# Designing a minibinder for a FeoA domain

An exposed β-strand poses a chemical problem: its backbone offers hydrogen bonds, but water already satisfies them. A binder has to replace that water while fitting the surrounding side chains, which at this site are a mixture of hydrophobic and charged. The target is a FeoA domain-containing protein from the Terrabacteria group, and the binder is an 88-residue minibinder.

Target sequence: MTLDSANKGQKIEIINIPDANIRVQAIRLGIYEGSKLICSEKLPAGPVILQNRMQEIAIGRNLARKIKVKLV

Starting design: QVIPLDLKGFILERIERDGDILTLTFSAVEDGVEKKIIVVLDVETNIAQIRRENAPSKRIFVEVDENGRLVAYDADGKTETIDYDLNQ

This is the structural model for those sequences.
């Protein structure tokens, strides 16, 4: 599934981030292939919100459609 | 430049830019307490980190939409378009 399909409260694992530049920038925020995060908010026509222990991260809609995830 | 916006009583107090990194500071005063939400957005990747000061239950999110506009959201999905030129 893609990240834009995640719902509030679901724990997800990042499977694939398709763009190398995005992968490099996301590592600094704890988002990388194999990382596990919680979807803390899902806005109907907006960004997807992920929470890692101490960080809250918004993934814009166009990027969220491209990131492959699985429920864990 | 002060940009008009009202989401859940928050105003957009400051926008700062360093290359592709845009830092937006939202502020409110509630029950005499100044509350801040700081959004650090990479406009190239559309990934943002959000930090809160005295605002543990308050949520404001920002993205670049599909038309290239800067948009703020609250947790209920209310939106405000931010009149800021991303091509500066």
């Amino acid at each position: 599934m893609t990240l834009d399909s995640a719902n509030k409260g679901q724990k997800i694992e990042i499977i694939n981030i398709p763009d190398a530049n995005i992968r490099v920038q996301a590592i600094r925020l704890g988002i990388y292939e194999g990382s596990k995060l919680i979807c803390s908010e899902k806005l109907p026509a907006g960004p997807v919100i992920l929470q890692n222990r101490m960080q809250e991260i918004a993934i814009g809609r166009n990027l969220a459609r491209k990131i492959k995830v699985k429920l864990v | 430049q002060v940009i008009p916006l009202d989401l859940k009583g928050f105003i957009l107090e400051r926008i700062e830019r360093d290359g592709d990194i845009l830092t937006l500071t939202f502020s409110a005063v509630e029950d005499g307490v100044e509350k801040k939400i700081i959004v650090v957005l990479d406009v190239e990747t559309n990934i943002a980190q959000i930090r809160r000061e005295n605002a543990p239950s308050k949520r404001i999110f920002v993205e670049v939409d599909e038309n290239g506009r800067l948009v703020a959201y609250d947790a209920d999905g209310k939106t405000e378009t931010i009149d800021y030129d991303l091509n500066q």

Every structure here, and every gain or loss in binding, comes from computation and has not been checked by experiment. Each trial makes one swap in the working design, meaning the best binder so far.

## Trial 1: Tyr73Phe

What happens when Tyr73Phe removes a hydroxyl from the binder's sixth strand?

Prediction: Binding is about the same, and Tyr73 stays. Both rings lie against target Leu43, Gly46 and Pro47, but phenylalanine cannot make tyrosine's hydrogen bond to the backbone of target Ala45. That bond appears to add little.

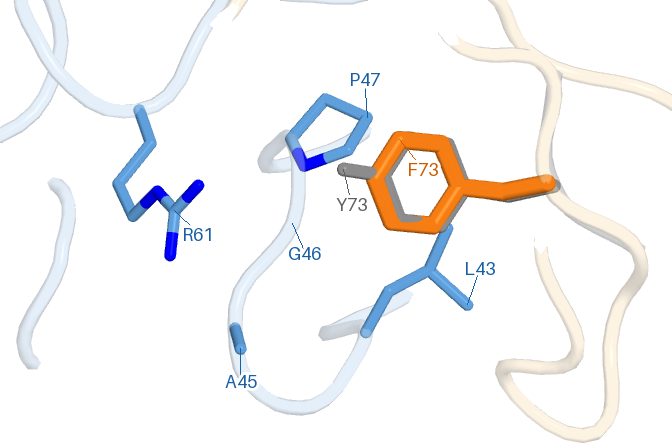
Tyr73Phe, with the old side chain in gray, the new one in orange, and target residues including Leu43, Ala45 and Pro47 in blue. In every panel, a dashed line is a polar contact in that particular model; the text follows the consensus of the predictions, so the two can differ.

## Trial 2: Gln49Ser

How does the design respond when Gln49Ser shortens a polar side chain on the fourth strand?

Prediction: It ranks about level, so the swap is set aside. Glutamine rests against target Leu29, whereas serine only grazes target Leu29, Gln55 and Glu56. Binder Arg59 gains a hydrogen bond to target Ser40 and a salt bridge to target Glu41, with no net benefit.

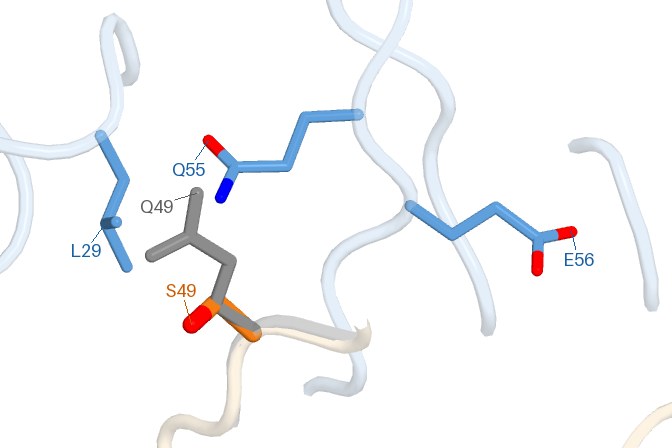
Gln49Ser beside target Leu29, Gln55 and Glu56.

## Trial 3: Tyr73Met

What follows when Tyr73Met trades an aromatic ring for a flexible chain?

Prediction: Binding is essentially unchanged, and tyrosine remains. Methionine loses the hydrogen bond to target Ala45 but still covers target Leu43, Gly46 and Pro47, suggesting that this patch does not require a ring.

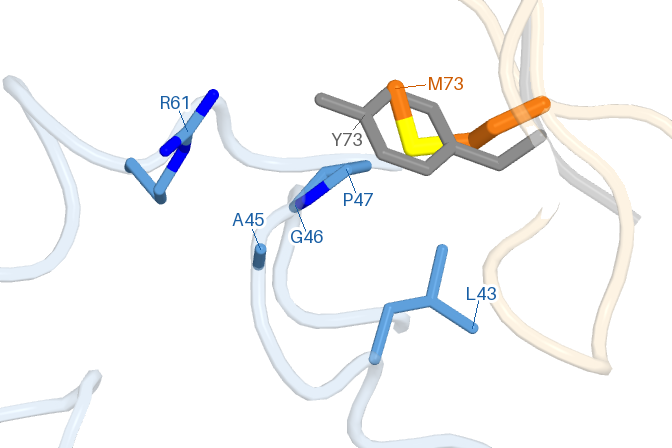
Tyr73Met near target Leu43, Gly46 and Pro47.

## Trial 4: Asp6Val

What does Asp6Val do by removing a negative charge from a binder loop?

Prediction: The ranking holds steady, and the swap is not kept. Neither side chain makes lasting contact with the target, which fits the lack of effect.

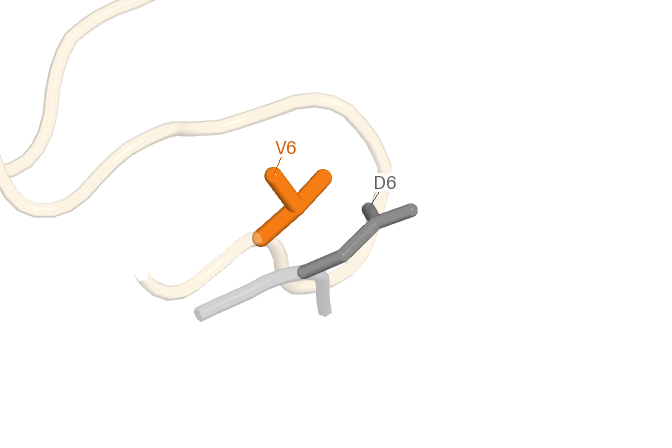
Asp6Val, with no target residue close enough to draw.

## Trial 5: Phe61Leu

How does Phe61Leu, a smaller hydrophobic side chain on the fifth strand, fare?

Prediction: The variant is predicted to bind more weakly, so Phe61 stays. The ring spans target Glu41, Leu43 and Ile49. Leucine keeps the latter two and meets target Pro47 in place of Glu41, while binder Glu63 loses touch with target Gly46. A broad, flat ring probably fits this surface better than a branched chain.

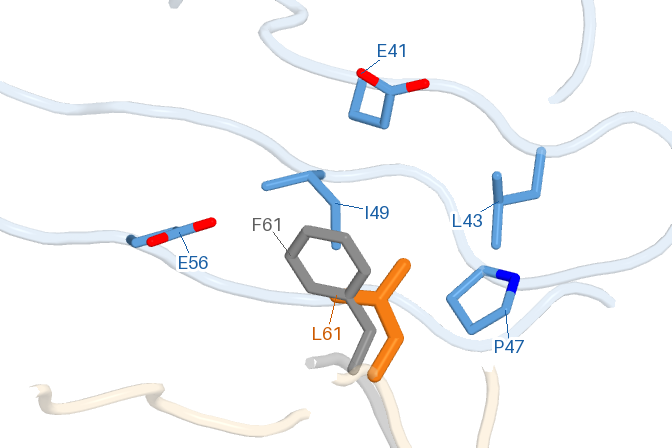
Phe61Leu among target Glu41, Leu43, Pro47 and Ile49.

## Trial 6: Tyr73His

What comes of Tyr73His, which brings in a smaller, more polar ring?

Prediction: It ranks about the same, leaving the working design as it is. Histidine touches target Leu43 and Pro47 but gives up target Gly46 and the hydrogen bond to Ala45. Covering the leucine and proline, as every residue tried here does, may be enough.

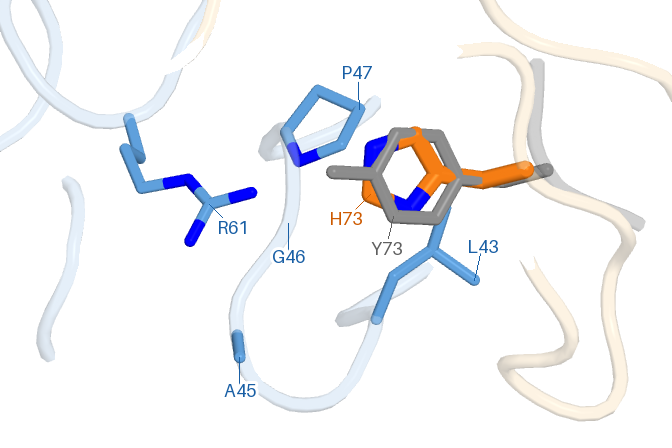
Tyr73His next to target Leu43, Ala45 and Pro47.

## Trial 7: Gln49Pro

What happens when Gln49Pro places a proline in the fourth strand?

Prediction: Predicted binding is stronger, and this becomes the working design. Proline meets target Leu29, as glutamine does. Binder Arg59 gains bonds to target Ser40 and Glu41, but these also appear with Gln49Ser, so they are an unlikely explanation.

Proline often disrupts strands because it lacks a backbone NH. Here, though, the neighboring binder residues Ala48 and Ile50 make the backbone bonds to the target. The rigid ring may steady them while offering target Leu29 a nonpolar partner.

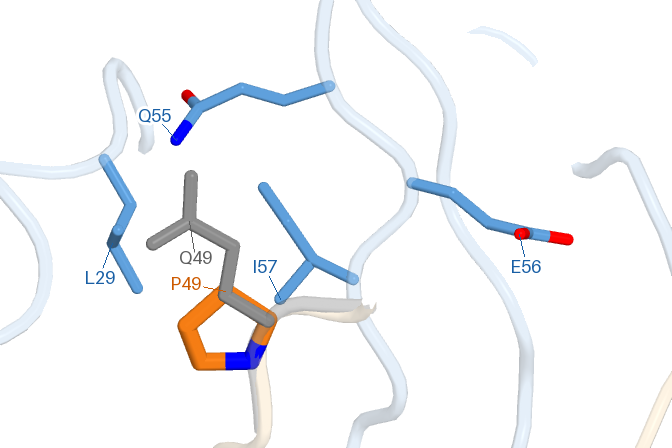
Gln49Pro with target Leu29, Gln55, Glu56 and Ile57.

## Trial 8: Ala75Pro

What is the effect of Ala75Pro, which puts a proline in a loop?

Prediction: The variant ranks level with the new working design and is set aside. Alanine and proline both merely brush target Glu41 and Leu43, so stiffening this spot seems to offer little.

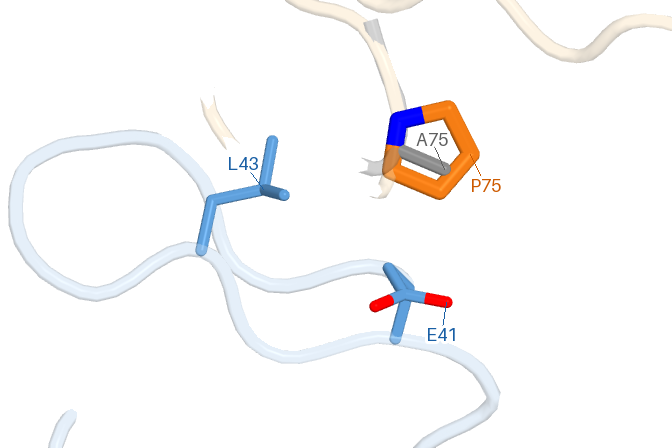
Ala75Pro near target Glu41 and Leu43.

## Trial 9: Ile50Val

How does binding respond when Ile50Val trims one carbon from a fourth-strand side chain?

Prediction: There is no clear change, and Ile50 stays. Valine keeps the backbone hydrogen bond to target Glu56, though it no longer nestles against that residue. Both side chains are nonpolar and β-branched, a shape that favors strands, and this may matter more than the extra carbon.

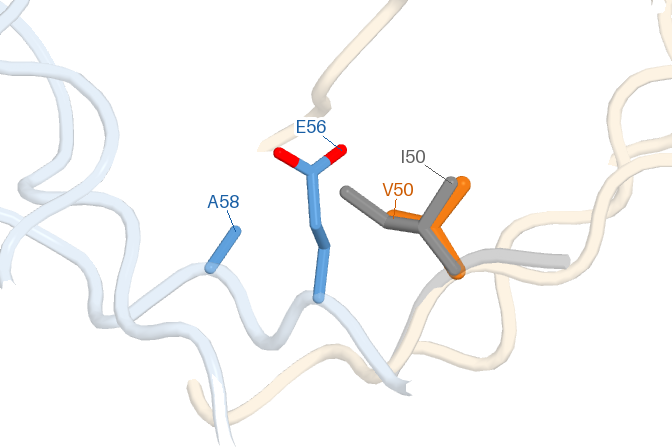
Ile50Val opposite target Glu56 and Ala58.

## Trial 10: Pro49Met

What results when Pro49Met exchanges the ring for a long hydrophobic chain?

Prediction: The design ranks lower, so Pro49 is retained. Methionine keeps the contact with target Leu29 and also reaches target Gln55, while binder Arg52 loses its salt bridge to target Glu56. The result fits the idea that proline contributes through backbone shape more than through hydrophobic contact.

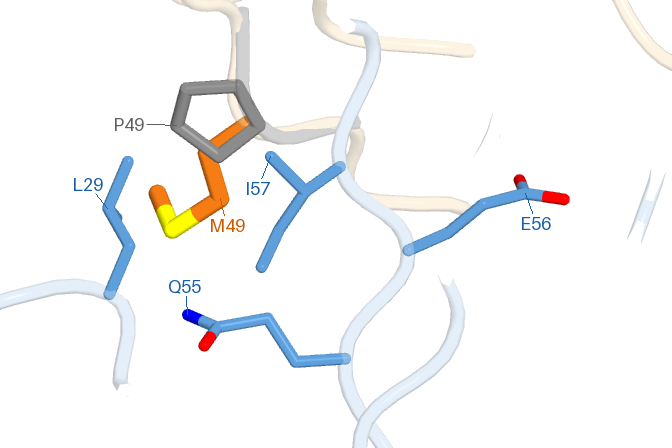
Pro49Met beside target Leu29, Gln55 and Glu56.

## Trial 11: Thr45Asp

What does Thr45Asp do by adding a charge to the loop before the fourth strand?

Prediction: Predicted binding is weaker, and Thr45 stays. Both residues touch target Ile22, but nearby binder Ile47 exchanges its contact with target Leu63 for target Leu29 and Ile57. That rearrangement may be costly, as may stripping water from a carboxylate beside a hydrophobic side chain.

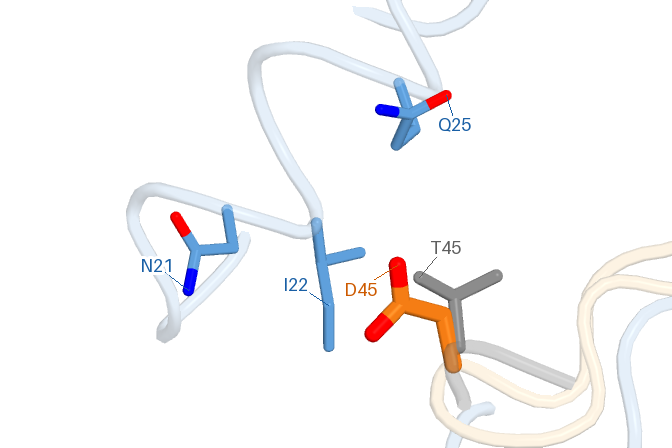
Thr45Asp alongside target Asn21, Ile22 and Gln25.

## Trial 12: Arg59Thr

How does Arg59Thr fare, replacing a long, positive loop residue with a short, neutral one?

Prediction: Binding is about the same, and the swap is not adopted. Arginine forms salt bridges with target Glu41 and Glu56 and a hydrogen bond with target Ser40, whereas threonine makes no lasting contact. Such pairs often gain little over contact with water, which may be why they are dispensable here.

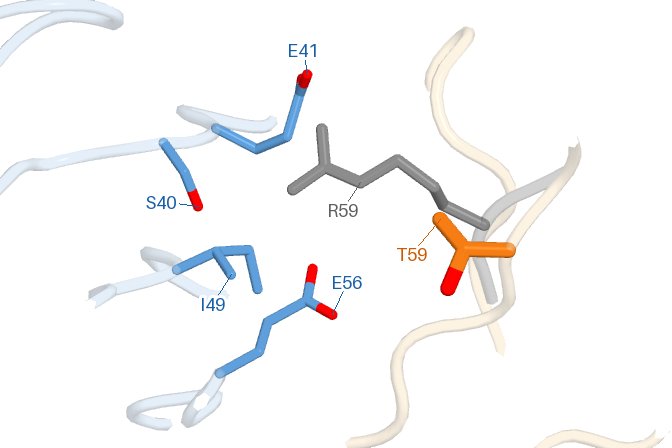
Arg59Thr near target Ser40, Glu41 and Glu56.

## Trial 13: Ala48Ile

What follows when Ala48Ile adds hydrophobic bulk to the fourth strand?

Prediction: The variant is predicted to bind far more weakly, so Ala48 remains. The backbone hydrogen bond to target Ala58 survives, and isoleucine now presses against that residue. Binder Arg59 loses its bond to target Ser40, and binder Phe61 parts from target Glu41. The added contact probably reflects crowding where the strands meet.

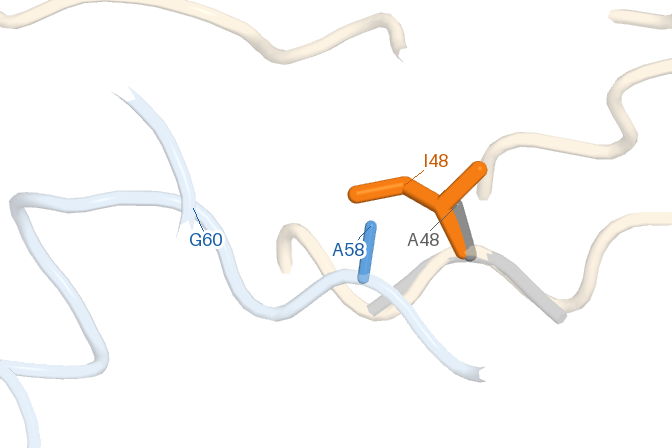
Ala48Ile facing target Ala58 and Gly60.

## Trial 14: Ile37Thr

What happens when Ile37Thr makes a third-strand residue smaller and more polar?

Prediction: The variant is predicted to bind more tightly and becomes the working design, carrying Thr37 alongside Pro49. Neither isoleucine nor threonine has a persistent contact with the target, so the contacts do not explain the gain. An effect on the binder's own fold is possible.

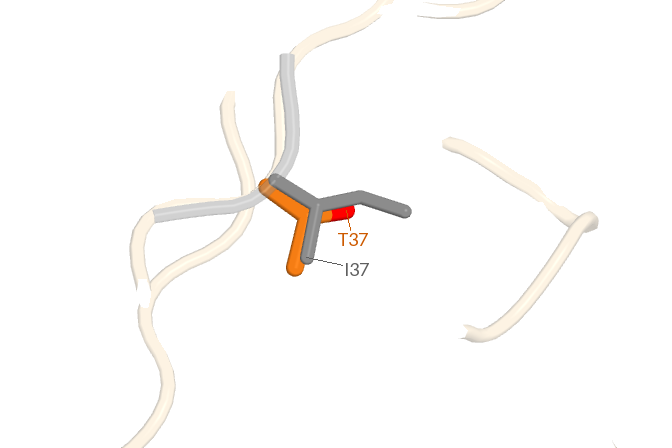
Ile37Thr, with no target residue near enough to show.

## Trial 15: Arg59His

How does the updated working design respond to Arg59His, a shorter and mostly uncharged side chain?

Prediction: It ranks about the same, and arginine stays. The salt bridge to target Glu41 disappears, and histidine finds no steady partner on the target. As with threonine, the interface seems able to do without this charge pair.

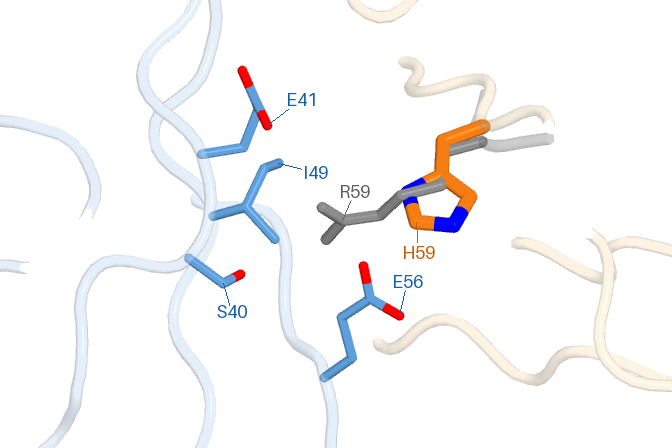
Arg59His near target Ser40, Glu41 and Glu56.

## Trial 16: Ile50Arg

What comes of Ile50Arg, which adds a positive charge to the fourth strand?

Prediction: Predicted binding is much weaker, and Ile50 is kept. Arginine preserves the backbone hydrogen bond to target Glu56 and replaces isoleucine's close fit against it with a salt bridge. That attraction apparently cannot make up for losing a compact, strand-favoring side chain.

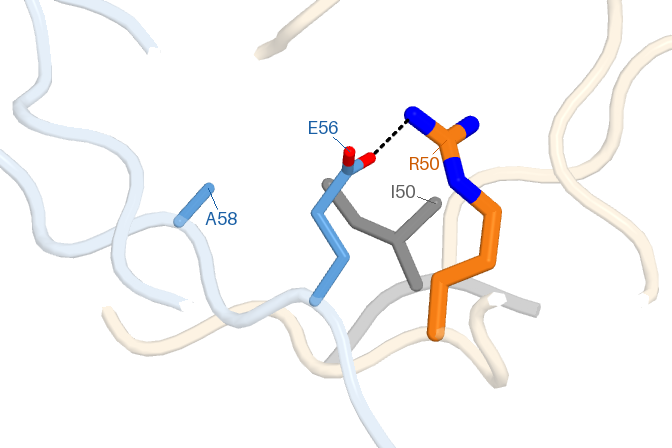
Ile50Arg opposite target Glu56 and Ala58.

## Trial 17: Ile50Lys

What about Ile50Lys, which carries its positive charge on a slimmer chain?

Prediction: The design ranks far lower, and the swap is dropped. Lysine retains only the backbone bond to target Glu56, and the binder shifts on the target. Binder Asn46, Arg52 and Phe61 lose their respective contacts with target Asn62, Glu56 and Glu41. Since valine is tolerated, length, charge or lost β-branching is the likely cause.

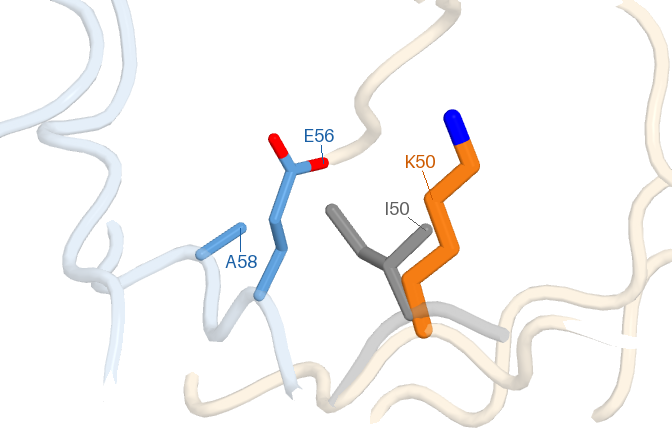
Ile50Lys beside target Glu56 and Ala58.

## Trial 18: Thr45Ser

What is the effect of Thr45Ser, which removes a methyl group from the loop?

Prediction: Binding is effectively unchanged, and Thr45 remains. In this working design threonine touches target Ile22 and hydrogen-bonds to target Gln25, and serine does both. Taken with the aspartate result, this suggests that a small, neutral, hydroxyl-bearing residue suits the spot.

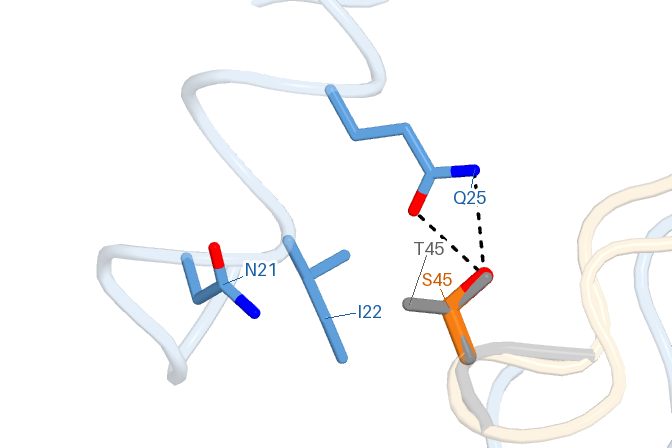
Thr45Ser alongside target Asn21, Ile22 and Gln25.

## Trial 19: Ala48Glu

How does Ala48Glu, a flexible, acidic side chain on the fourth strand, fare?

Prediction: Predicted binding is far weaker, so Ala48 stays. Glutamate keeps the backbone bond to target Ala58 and leans against that residue, while binder Phe61 loses contact with target Glu41. Because isoleucine and glutamate differ so much chemically, their shared bulk is the likeliest problem.

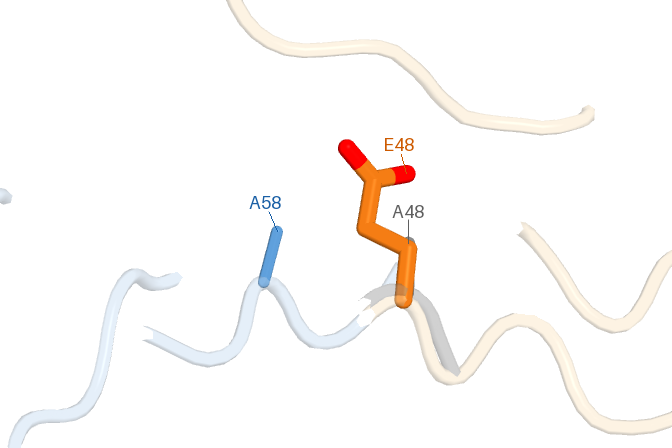
Ala48Glu facing target Ala58.

## The final design

The best design overall carries Gln49Pro and Ile37Thr. It ranks far higher than the starting design, and its interface is predicted with confidence.

Final sequence: QVIPLDLKGFILERIERDGDILTLTFSAVEDGVEKKTIVVLDVETNIAPIRRENAPSKRIFVEVDENGRLVAYDADGKTETIDYDLNQ

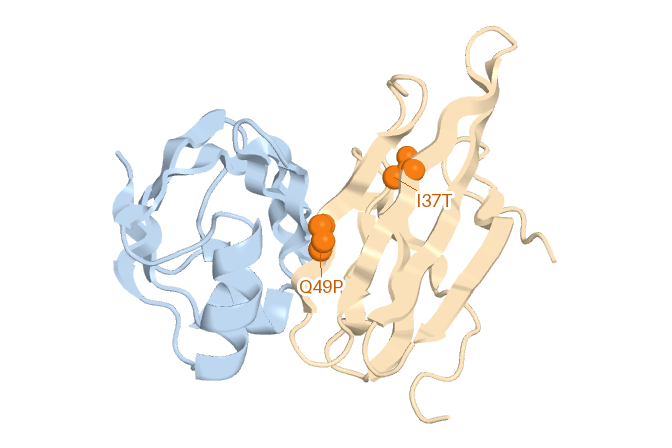
The final complex, with the target in pale blue, the binder in pale orange, and the side chains from Ile37Thr and Gln49Pro as orange spheres.

## What this target wants from a binder

The predictions favor a binder that pairs with the target's strand, with binder Asn46, Ala48 and Ile50 making backbone hydrogen bonds to target Gly60, Ala58 and Glu56. Along this stretch they favor a very small side chain at binder position 48, proline at 49, and a nonpolar, β-branched residue at 50. Binder Ile47 adds hydrophobic contact with target Ile59 and Leu63, though no swap tests it.

Around that strand, the predictions favor phenylalanine over leucine at binder position 61, and threonine or serine at 45. They also favor binder Thr37, for reasons the contacts do not reveal. Binder positions 59 and 73 accept every replacement tried, even at the cost of polar bonds.

The swaps to avoid, by these predictions, put bulk at binder position 48, a long positive chain at 50, or aspartate at 45. An extra contact or salt bridge appears to be worth less to this target than a strand that fits closely.